Substitutions in a nanobody against single-stranded DNA-binding protein

The surface that this nanobody covered on its target, a single-stranded DNA-binding protein, was made of strands and their connecting loops. The strands offered leucines and aromatic rings among polar side chains, while one loop presented a serine and an arginine.

Target sequence: MITLKGTVSHLKVLKLSNSPLVYFQLDNQHCLIAKHSLNFLADVENGMQVIVGGQFNSRNQFVAAKYAVLGKTRIMIDMENFQQSHSIS

Starting nanobody sequence: EVQLVESGGGLVQPGGSLTLSCAASGFTFDDYQMAWYRQAPGKKRELVAGITTSGIIHYDDSVKGRFTISRDNAKNSVYLQMNSLRAEDTAVYYCARNDPRGPDLSDDVWGQGTLVTVSS

In silico complex, binder last:
């Protein structure tokens, strides 16, 4: 298990299926995720910091098997944006 | 045109060492992941070691601790230092430029290979 940490960018769905193949970068590191990828798409957007665990496959591609959002989740970010836009200060 | 040229293969005794080199041309070397593969007679080509654009390195378990991959972006080159060589390391070794963005290896670029023979 190799662990990578960084800021997500270039998030893209490569193949649609019951478990979509999703591409993203962590900083400049190319990553793929298929396991739990629907949850990943729901939890993660460009600009978030995440830690992923995975392995390099026989095609020299990093494939994440699990992830965690570091710091703020999408829900927390959405709540902060809502609170800021409705602030009475 | 995109080219990868391997060198450094040869005959070596068990326990010996070799350094493989791969010179790349025809593309922006810094933008690509590089790897070494090997293919023994009658076997499928298998990944030996990889190095990413950010310098992350991984090895097949059979070579971990004995082989070291490195890259020199100024020289457009990737290297494989092979120590403590064993008979089972006998294979044709290939340098590869990998496309990191998809399941299909058809976009990868391969060298012609260099033969490594480990024999008493």
């Amino acid at each position: 298990m190799i662990t990578l940490k960084g800021t997500v960018s270039h998030l893209k769905v490569l193949k649609l299926s019951n478990s979509p193949l999703v591409y993203f970068q962590l900083d400049n590191q190319h990553c793929l995720i298929a396991k739990h990828s629907l949850n990943f798409l729901a939890d993660v957007e460009n600009g978030m910091q995440v830690i992923v665990g995975g392995q390099f496959n026989s095609r020299n591609q990093f494939v994440a098997a699990k992830y965690a959002v570091l710091g703020k989740t999408r829900i927390m970010i959405d709540m902060e944006n809502f609170q800021q836009s409705h602030s009475i200060s | 045109e995109v080219q990868l040229v391997e060198s450094g293969g040869g005959l070596v005794q068990p326990g010996g060492s070799l350094t493989l080199s791969c010179a790349a041309s025809g593309f922006t070397f810094d933008d690509y992941q590089m790897a070494w593969y090997r293919q023994a007679p009658g076997k499928k080509r298998e990944l030996v070691a990889g190095i990413t654009t950010s310098g992350i390195i991984h090895y097949d378990d059979s070579v971990k601790g004995r082989f070291t991959i490195s890259r020199d972006n100024a020289k457009n080159s990737v290297y494989l230092q092979m120590n403590s060589l064993r008979a089972e390391d006998t294979a044709v070794y290939y340098c590869a430029r990998n496309d990191p963005r998809g399941p299909d290896l058809s976009d990868d670029v391969w060298g012609q290979g260099t033969l490594v023979t480990v024999s008493s």

Residues are numbered sequentially along each chain, with no antibody numbering scheme. All structures and outcomes here were computed, and none was measured in an assay.

In the starting model, nanobody residues Q33, A35, L47, H58 and N98 gathered around target N60. CDR2 covered target Q29 and F56, while CDR3 reached target H30 and Y23. Each candidate was compared with the template, the best design up to that point.

The first candidate, P100D+D104Q in CDR3, was flagged for lower predicted affinity. P100 had rested against target H30, whereas D104 had no steady contact. The candidate could not be placed reliably on the target, so neither substitution could be singled out, and the starting design remained the template.

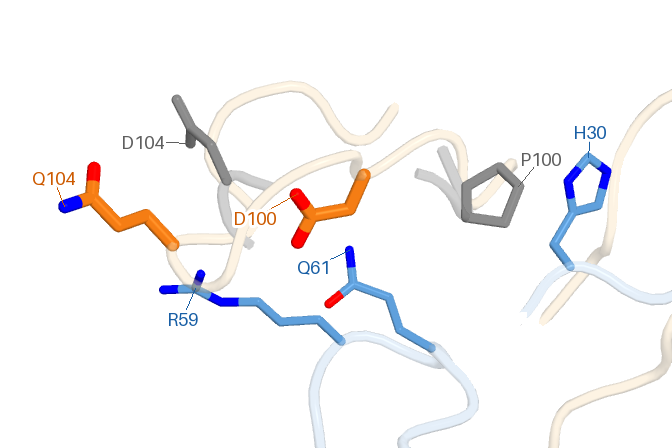
P100D+D104Q is laid onto the template's pose near target H30, R59 and Q61, with old side chains gray, new ones orange and target residues blue. Dashes in these pictures mark polar contacts in a single prediction; the description keeps to bonds found in a majority of the models.

Should the nanobody carry Q33L+P103Y, its affinity was expected to rise. In CDR3, P103 had only grazed the target, but tyrosine lay against target K15 and L21, and the neighboring backbone gained hydrogen bonds to target R59. In CDR1, leucine gave up the hydrogen bond from Q33 to the backbone of target N60. The new ring's nonpolar contact may have outweighed that loss, though the effects were not separated. Both substitutions were carried forward.

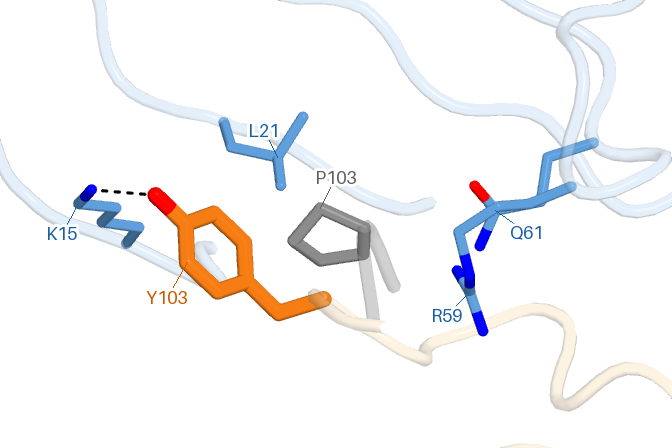
P103Y is shown with target K15, L21, R59 and Q61.

Against the target, L105P made for a far better predicted binder. Leucine at this CDR3 position had merely brushed target R59, whereas proline packed against it, as nanobody N98 now did too. Nanobody T53 moved its hydrogen bond from the backbone of target N28 to target H30. Proline restricts the backbone and may have held the loop in a suitable shape. This candidate became the template.

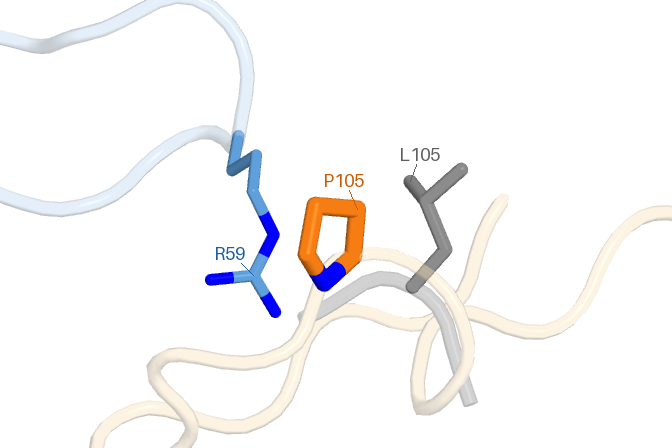
L105P is shown beside target R59.

With L33N+H58N+G102S present, the modelled hold on the target tightened. L33, which by now lay against target N60 and Q61, gave way to an asparagine that hydrogen-bonded to the backbone of target N60. In CDR2, N58 kept contact with target F56 but lost target N60. In CDR3, S102 retained glycine's backbone hydrogen bonds to target R59 and Q61. The gain belonged to the set, and all three entered the template.

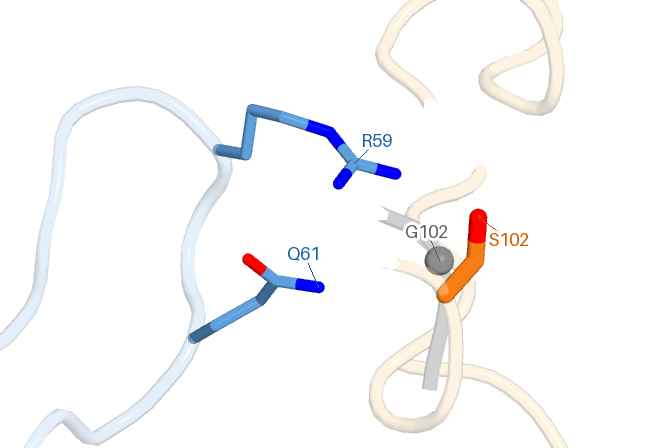
G102S is shown with target R59 and Q61.

On the next prediction, D108P made binding much weaker. The CDR3 aspartate had formed a salt bridge with target R59, which uncharged proline could not replace. Nanobody S102 and P105 also lost contacts with that arginine, suggesting that the charge pair helped organize the loop around it. D108 stayed.

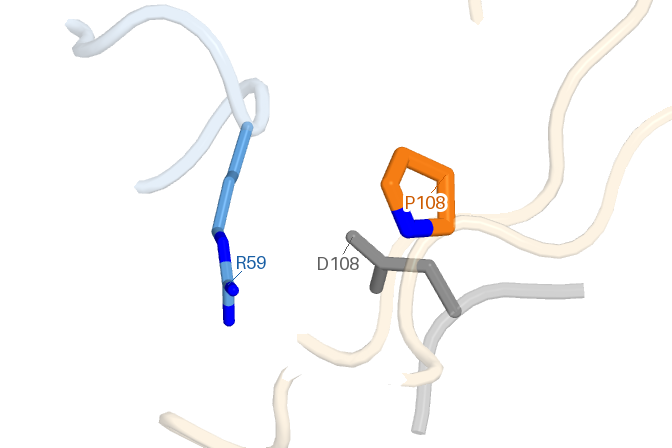
D108P is shown beside target R59.

R101Y+D107Y, both in CDR3, was flagged for a large drop in predicted affinity. Y101 kept the arginine's contact with target Y23 and added target L14, while Y107 lost the aspartate's faint contact with target R59. Nanobody Y103 exchanged target K15 for target L32. These contacts did not readily explain so large a fall, and the pair was set aside.

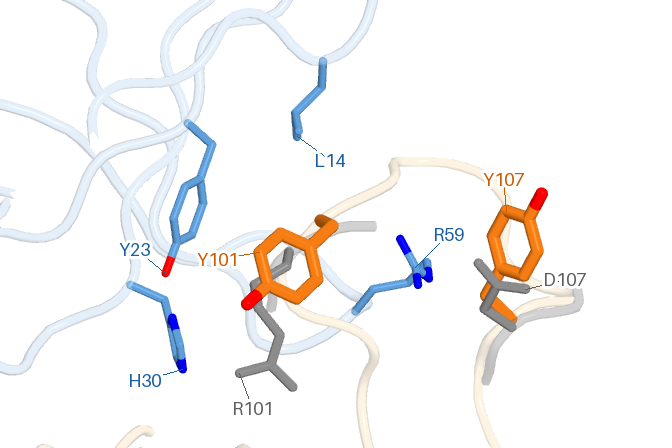
R101Y+D107Y is shown with target L14, Y23, H30 and R59.

Should the nanobody carry P100L, its affinity was predicted to fall steeply. Leucine lay against target H30 just as proline had, but nanobody Y103 again left target K15 for target L32. Although CDR3 gained other contacts, the result suggested that proline mattered for loop shape as well as packing. The template kept P100.

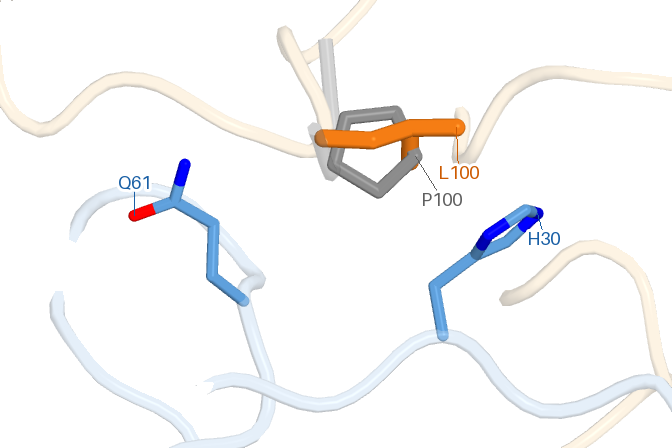
P100L is shown with target H30 and Q61.

The reversal P105L made for a far worse binder in the model. Leucine still lay against target R59, but nanobody A35 lost target N60, and N98 lost its hydrogen bond to the backbone of target R59. Proline was retained, and its value seemed to lie in supporting contacts elsewhere.

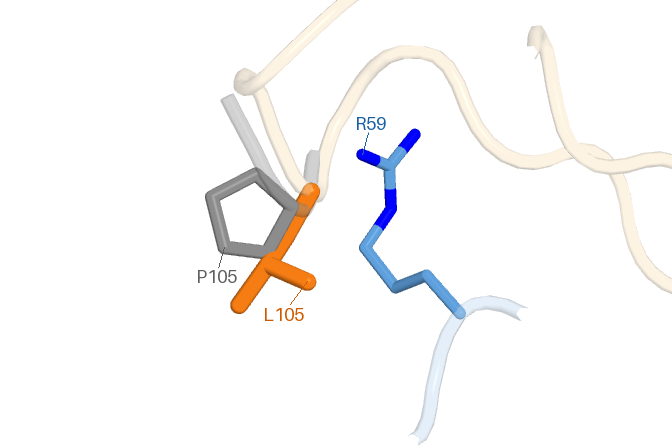
P105L is shown beside target R59.

With G50N+D104E present, the predicted hold loosened greatly. G50 in CDR2 had sat just within reach of target N60, and D104 had bonded to target R59 through its backbone. No dependable pose emerged. Crowding at position 50 was one possible cause, but the pairing left this open, and neither substitution was kept.

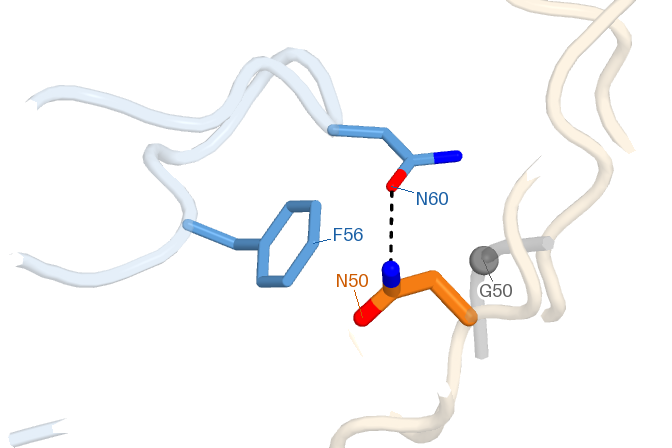
G50N is laid onto the template's pose near target F56 and N60.

As computed, R101G+D104Q made binding little different. Glycine gave up the arginine's packing against target Y23 and only skimmed the surface, while Q104 preserved the backbone hydrogen bond to target R59. Neither original side chain appeared essential, unless opposing effects cancelled. The template was unchanged.

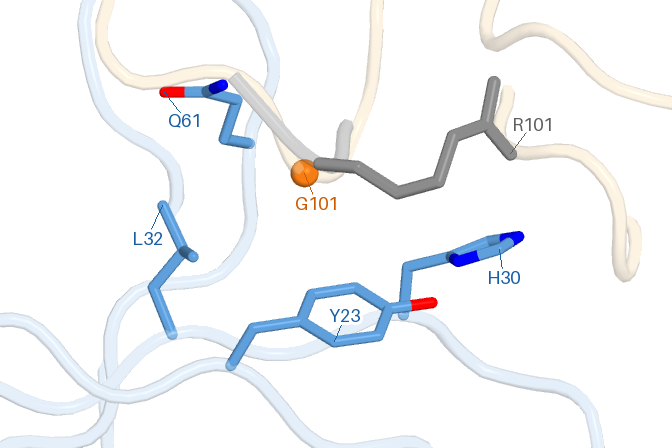
R101G is shown with target Y23, H30, L32 and Q61.

N33Q was flagged for sharply lower predicted affinity. Both amides hydrogen-bonded to the backbone of target N60, but with glutamine, nanobody A35 no longer rested on that residue. Glutamine is longer by one methylene group, which may have disturbed a close fit even as the bond survived. N33 stayed.

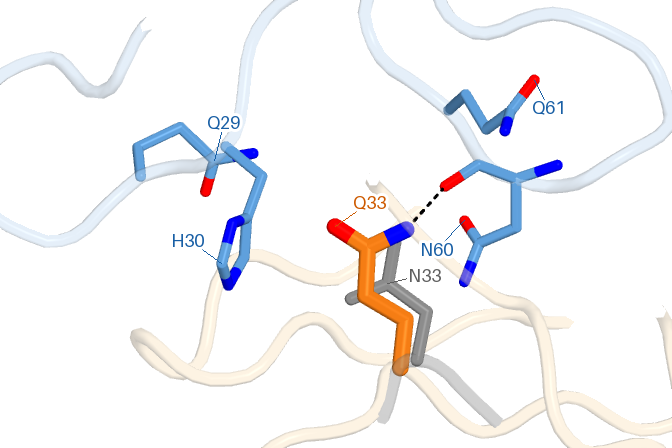
N33Q is shown with target Q29, H30, N60 and Q61.

Should the nanobody carry N33Q+A35L+D108V, its affinity was expected to fall a long way. In the template, N33 and A35 had met target N60, and D108 had paired with target R59. The candidate had no reliable pose and was dropped. N33Q had already been costly alone, and added bulk at 35 or lost charge at 108 could have compounded it.

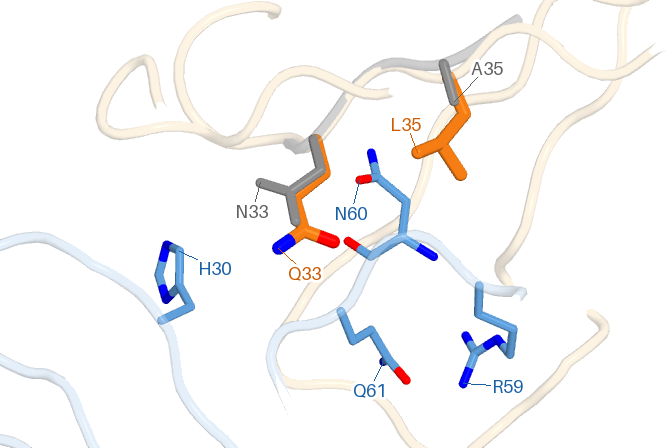
N33Q+A35L is laid onto the template's pose near target H30, R59, N60 and Q61.

Against the target, P105F made for a much poorer predicted binder. Phenylalanine reached target S58 as well as proline's partner, R59, but the pose shifted. Nanobody A35 and N98 lost their packing against target N60, and N98 lost its bond to the backbone of target R59. As with leucine, a larger hydrophobic group apparently could not stand in for proline, which was kept.

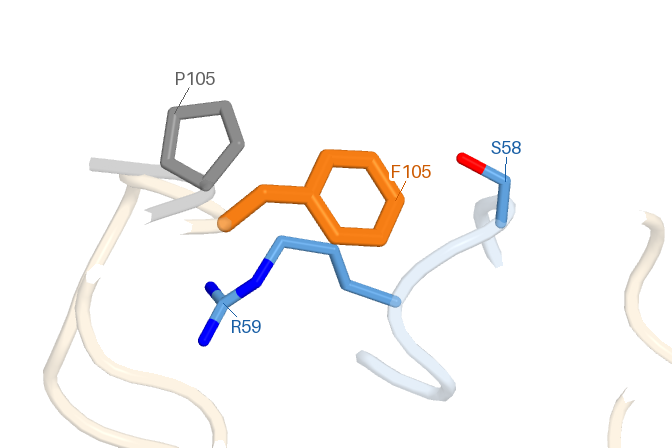
P105F is shown with target S58 and R59.

Provided N58H was present, the modelled hold tightened. Asparagine had contacted only target F56, whereas the restored histidine also lay against target N60 and hydrogen-bonded to it. A ring bearing polar nitrogens plausibly suited a place between an aromatic residue and an amide. The earlier triple substitution had therefore probably gained despite H58N. This candidate became the template.

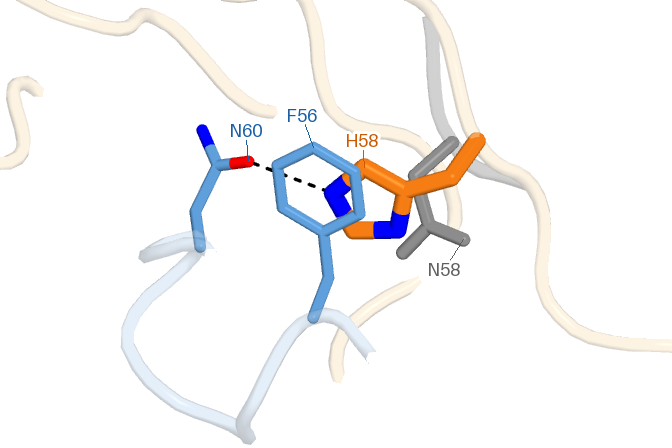
N58H is shown with target F56 and N60.

By prediction, S54G left binding about the same. The CDR2 serine had hydrogen-bonded to target Q29, which glycine scarcely reached, and nanobody H58 lost its packing against target N60. The serine's bond seemed to add little, perhaps because nanobody T52 also engaged target Q29. The template kept S54.

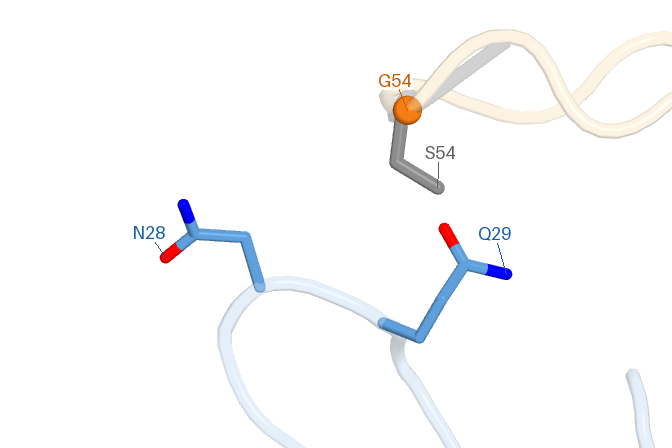
S54G is shown with target N28 and Q29.

D107W was flagged for a steep loss of predicted affinity. The aspartate had made only glancing contact with target R59, and the tryptophan candidate could not be positioned with confidence. Direct contacts did not explain this, but together with R101Y+D107Y it hinted that the loop needed the charge or tolerated a large ring poorly at 107. D107 stayed.

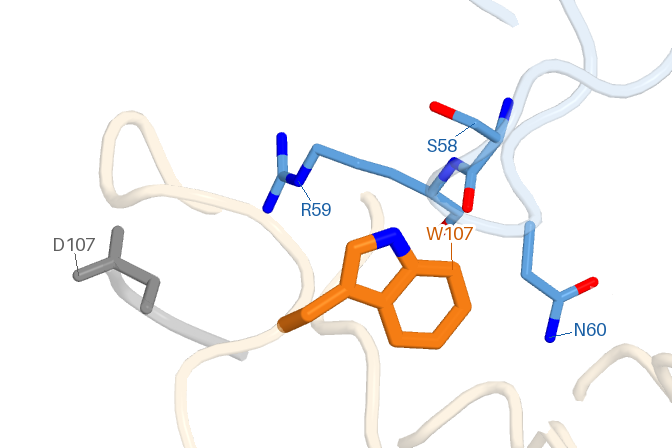
D107W is laid onto the template's pose near target S58, R59 and N60.

Should the nanobody carry G50Y, its affinity was predicted to drop sharply. Glycine had lain at the edge of target N60, and tyrosine yielded no trustworthy pose. Like G50N+D104E, this suggested that there was little room for a side chain here, and G50 was retained.

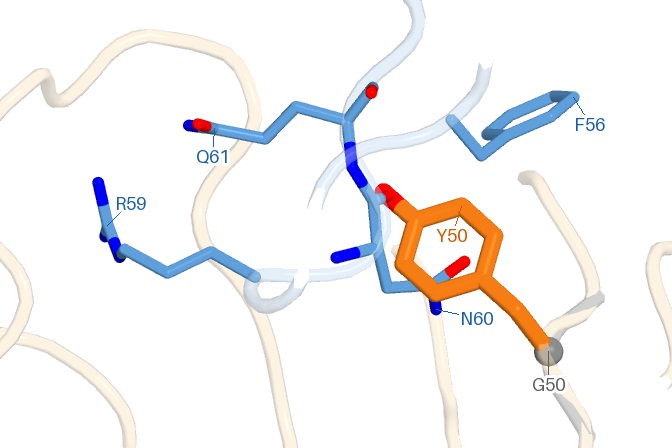
G50Y is laid onto the template's pose near target F56, R59, N60 and Q61.

With H58W+N98L present, the computed hold loosened greatly. H58 had bridged target F56 and N60, while N98 in CDR3 had hydrogen-bonded to target N60 and the backbone of target R59. Leucine's side chain cannot form such bonds, and tryptophan may have been too large, but no reliable pose emerged and the effects could not be separated. The template stood.

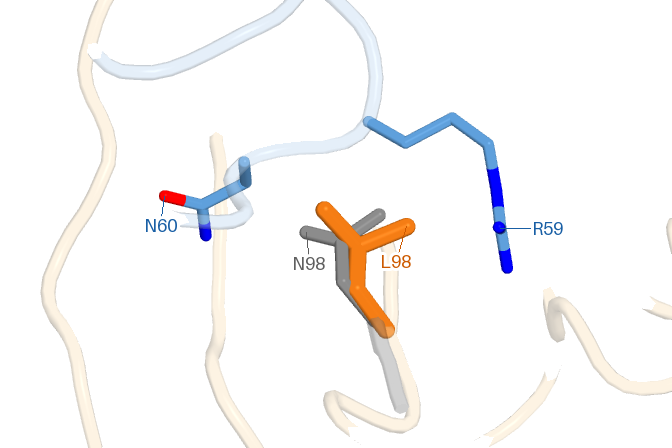
N98L is laid onto the template's pose near target R59 and N60.

The best design overall was the template established by N58H. It differed from the start by Q33N+G102S+P103Y+L105P, had a confidently modelled interface, and was predicted to bind far better.

Final nanobody sequence: EVQLVESGGGLVQPGGSLTLSCAASGFTFDDYNMAWYRQAPGKKRELVAGITTSGIIHYDDSVKGRFTISRDNAKNSVYLQMNSLRAEDTAVYYCARNDPRSYDPSDDVWGQGTLVTVSS

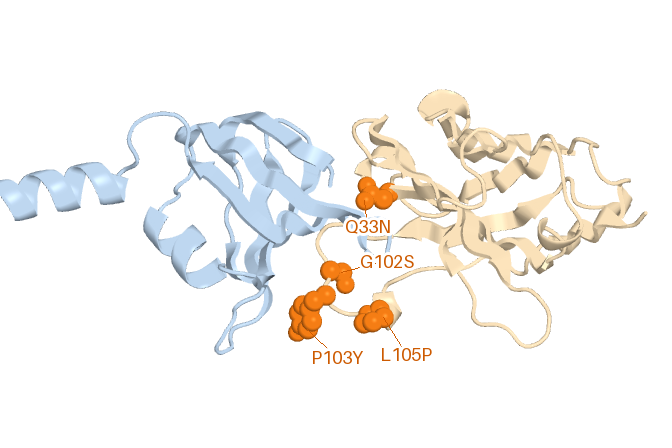
The whole final complex is shown with the target pale blue, the nanobody pale orange and the side chains that differ from the start as orange spheres.

The predictions favored a binder fitted closely around target R59 and N60. For target N60, that meant a short amide at nanobody position 33, histidine at 58, asparagine at 98, and small residues at 35 and 50, although 35 and 98 were never varied alone. For target R59, it meant aspartate at 108 to pair with the charge, proline at 105, and a CDR3 backbone placed to form hydrogen bonds. Proline was also preferred at 100, against target H30. Tyrosine at 103, over target K15 and L21, and serine at 102 belonged to favorable combinations, while the side chains at 54, 101 and 104 appeared more forgiving.

The predictions argued against replacing the proline at 100 or 105, removing the salt bridge, lengthening the amide at 33, or putting large aromatic rings at 50 or 107. A bigger side chain that reached more of the target was no advantage when the fit around target R59 and N60 suffered.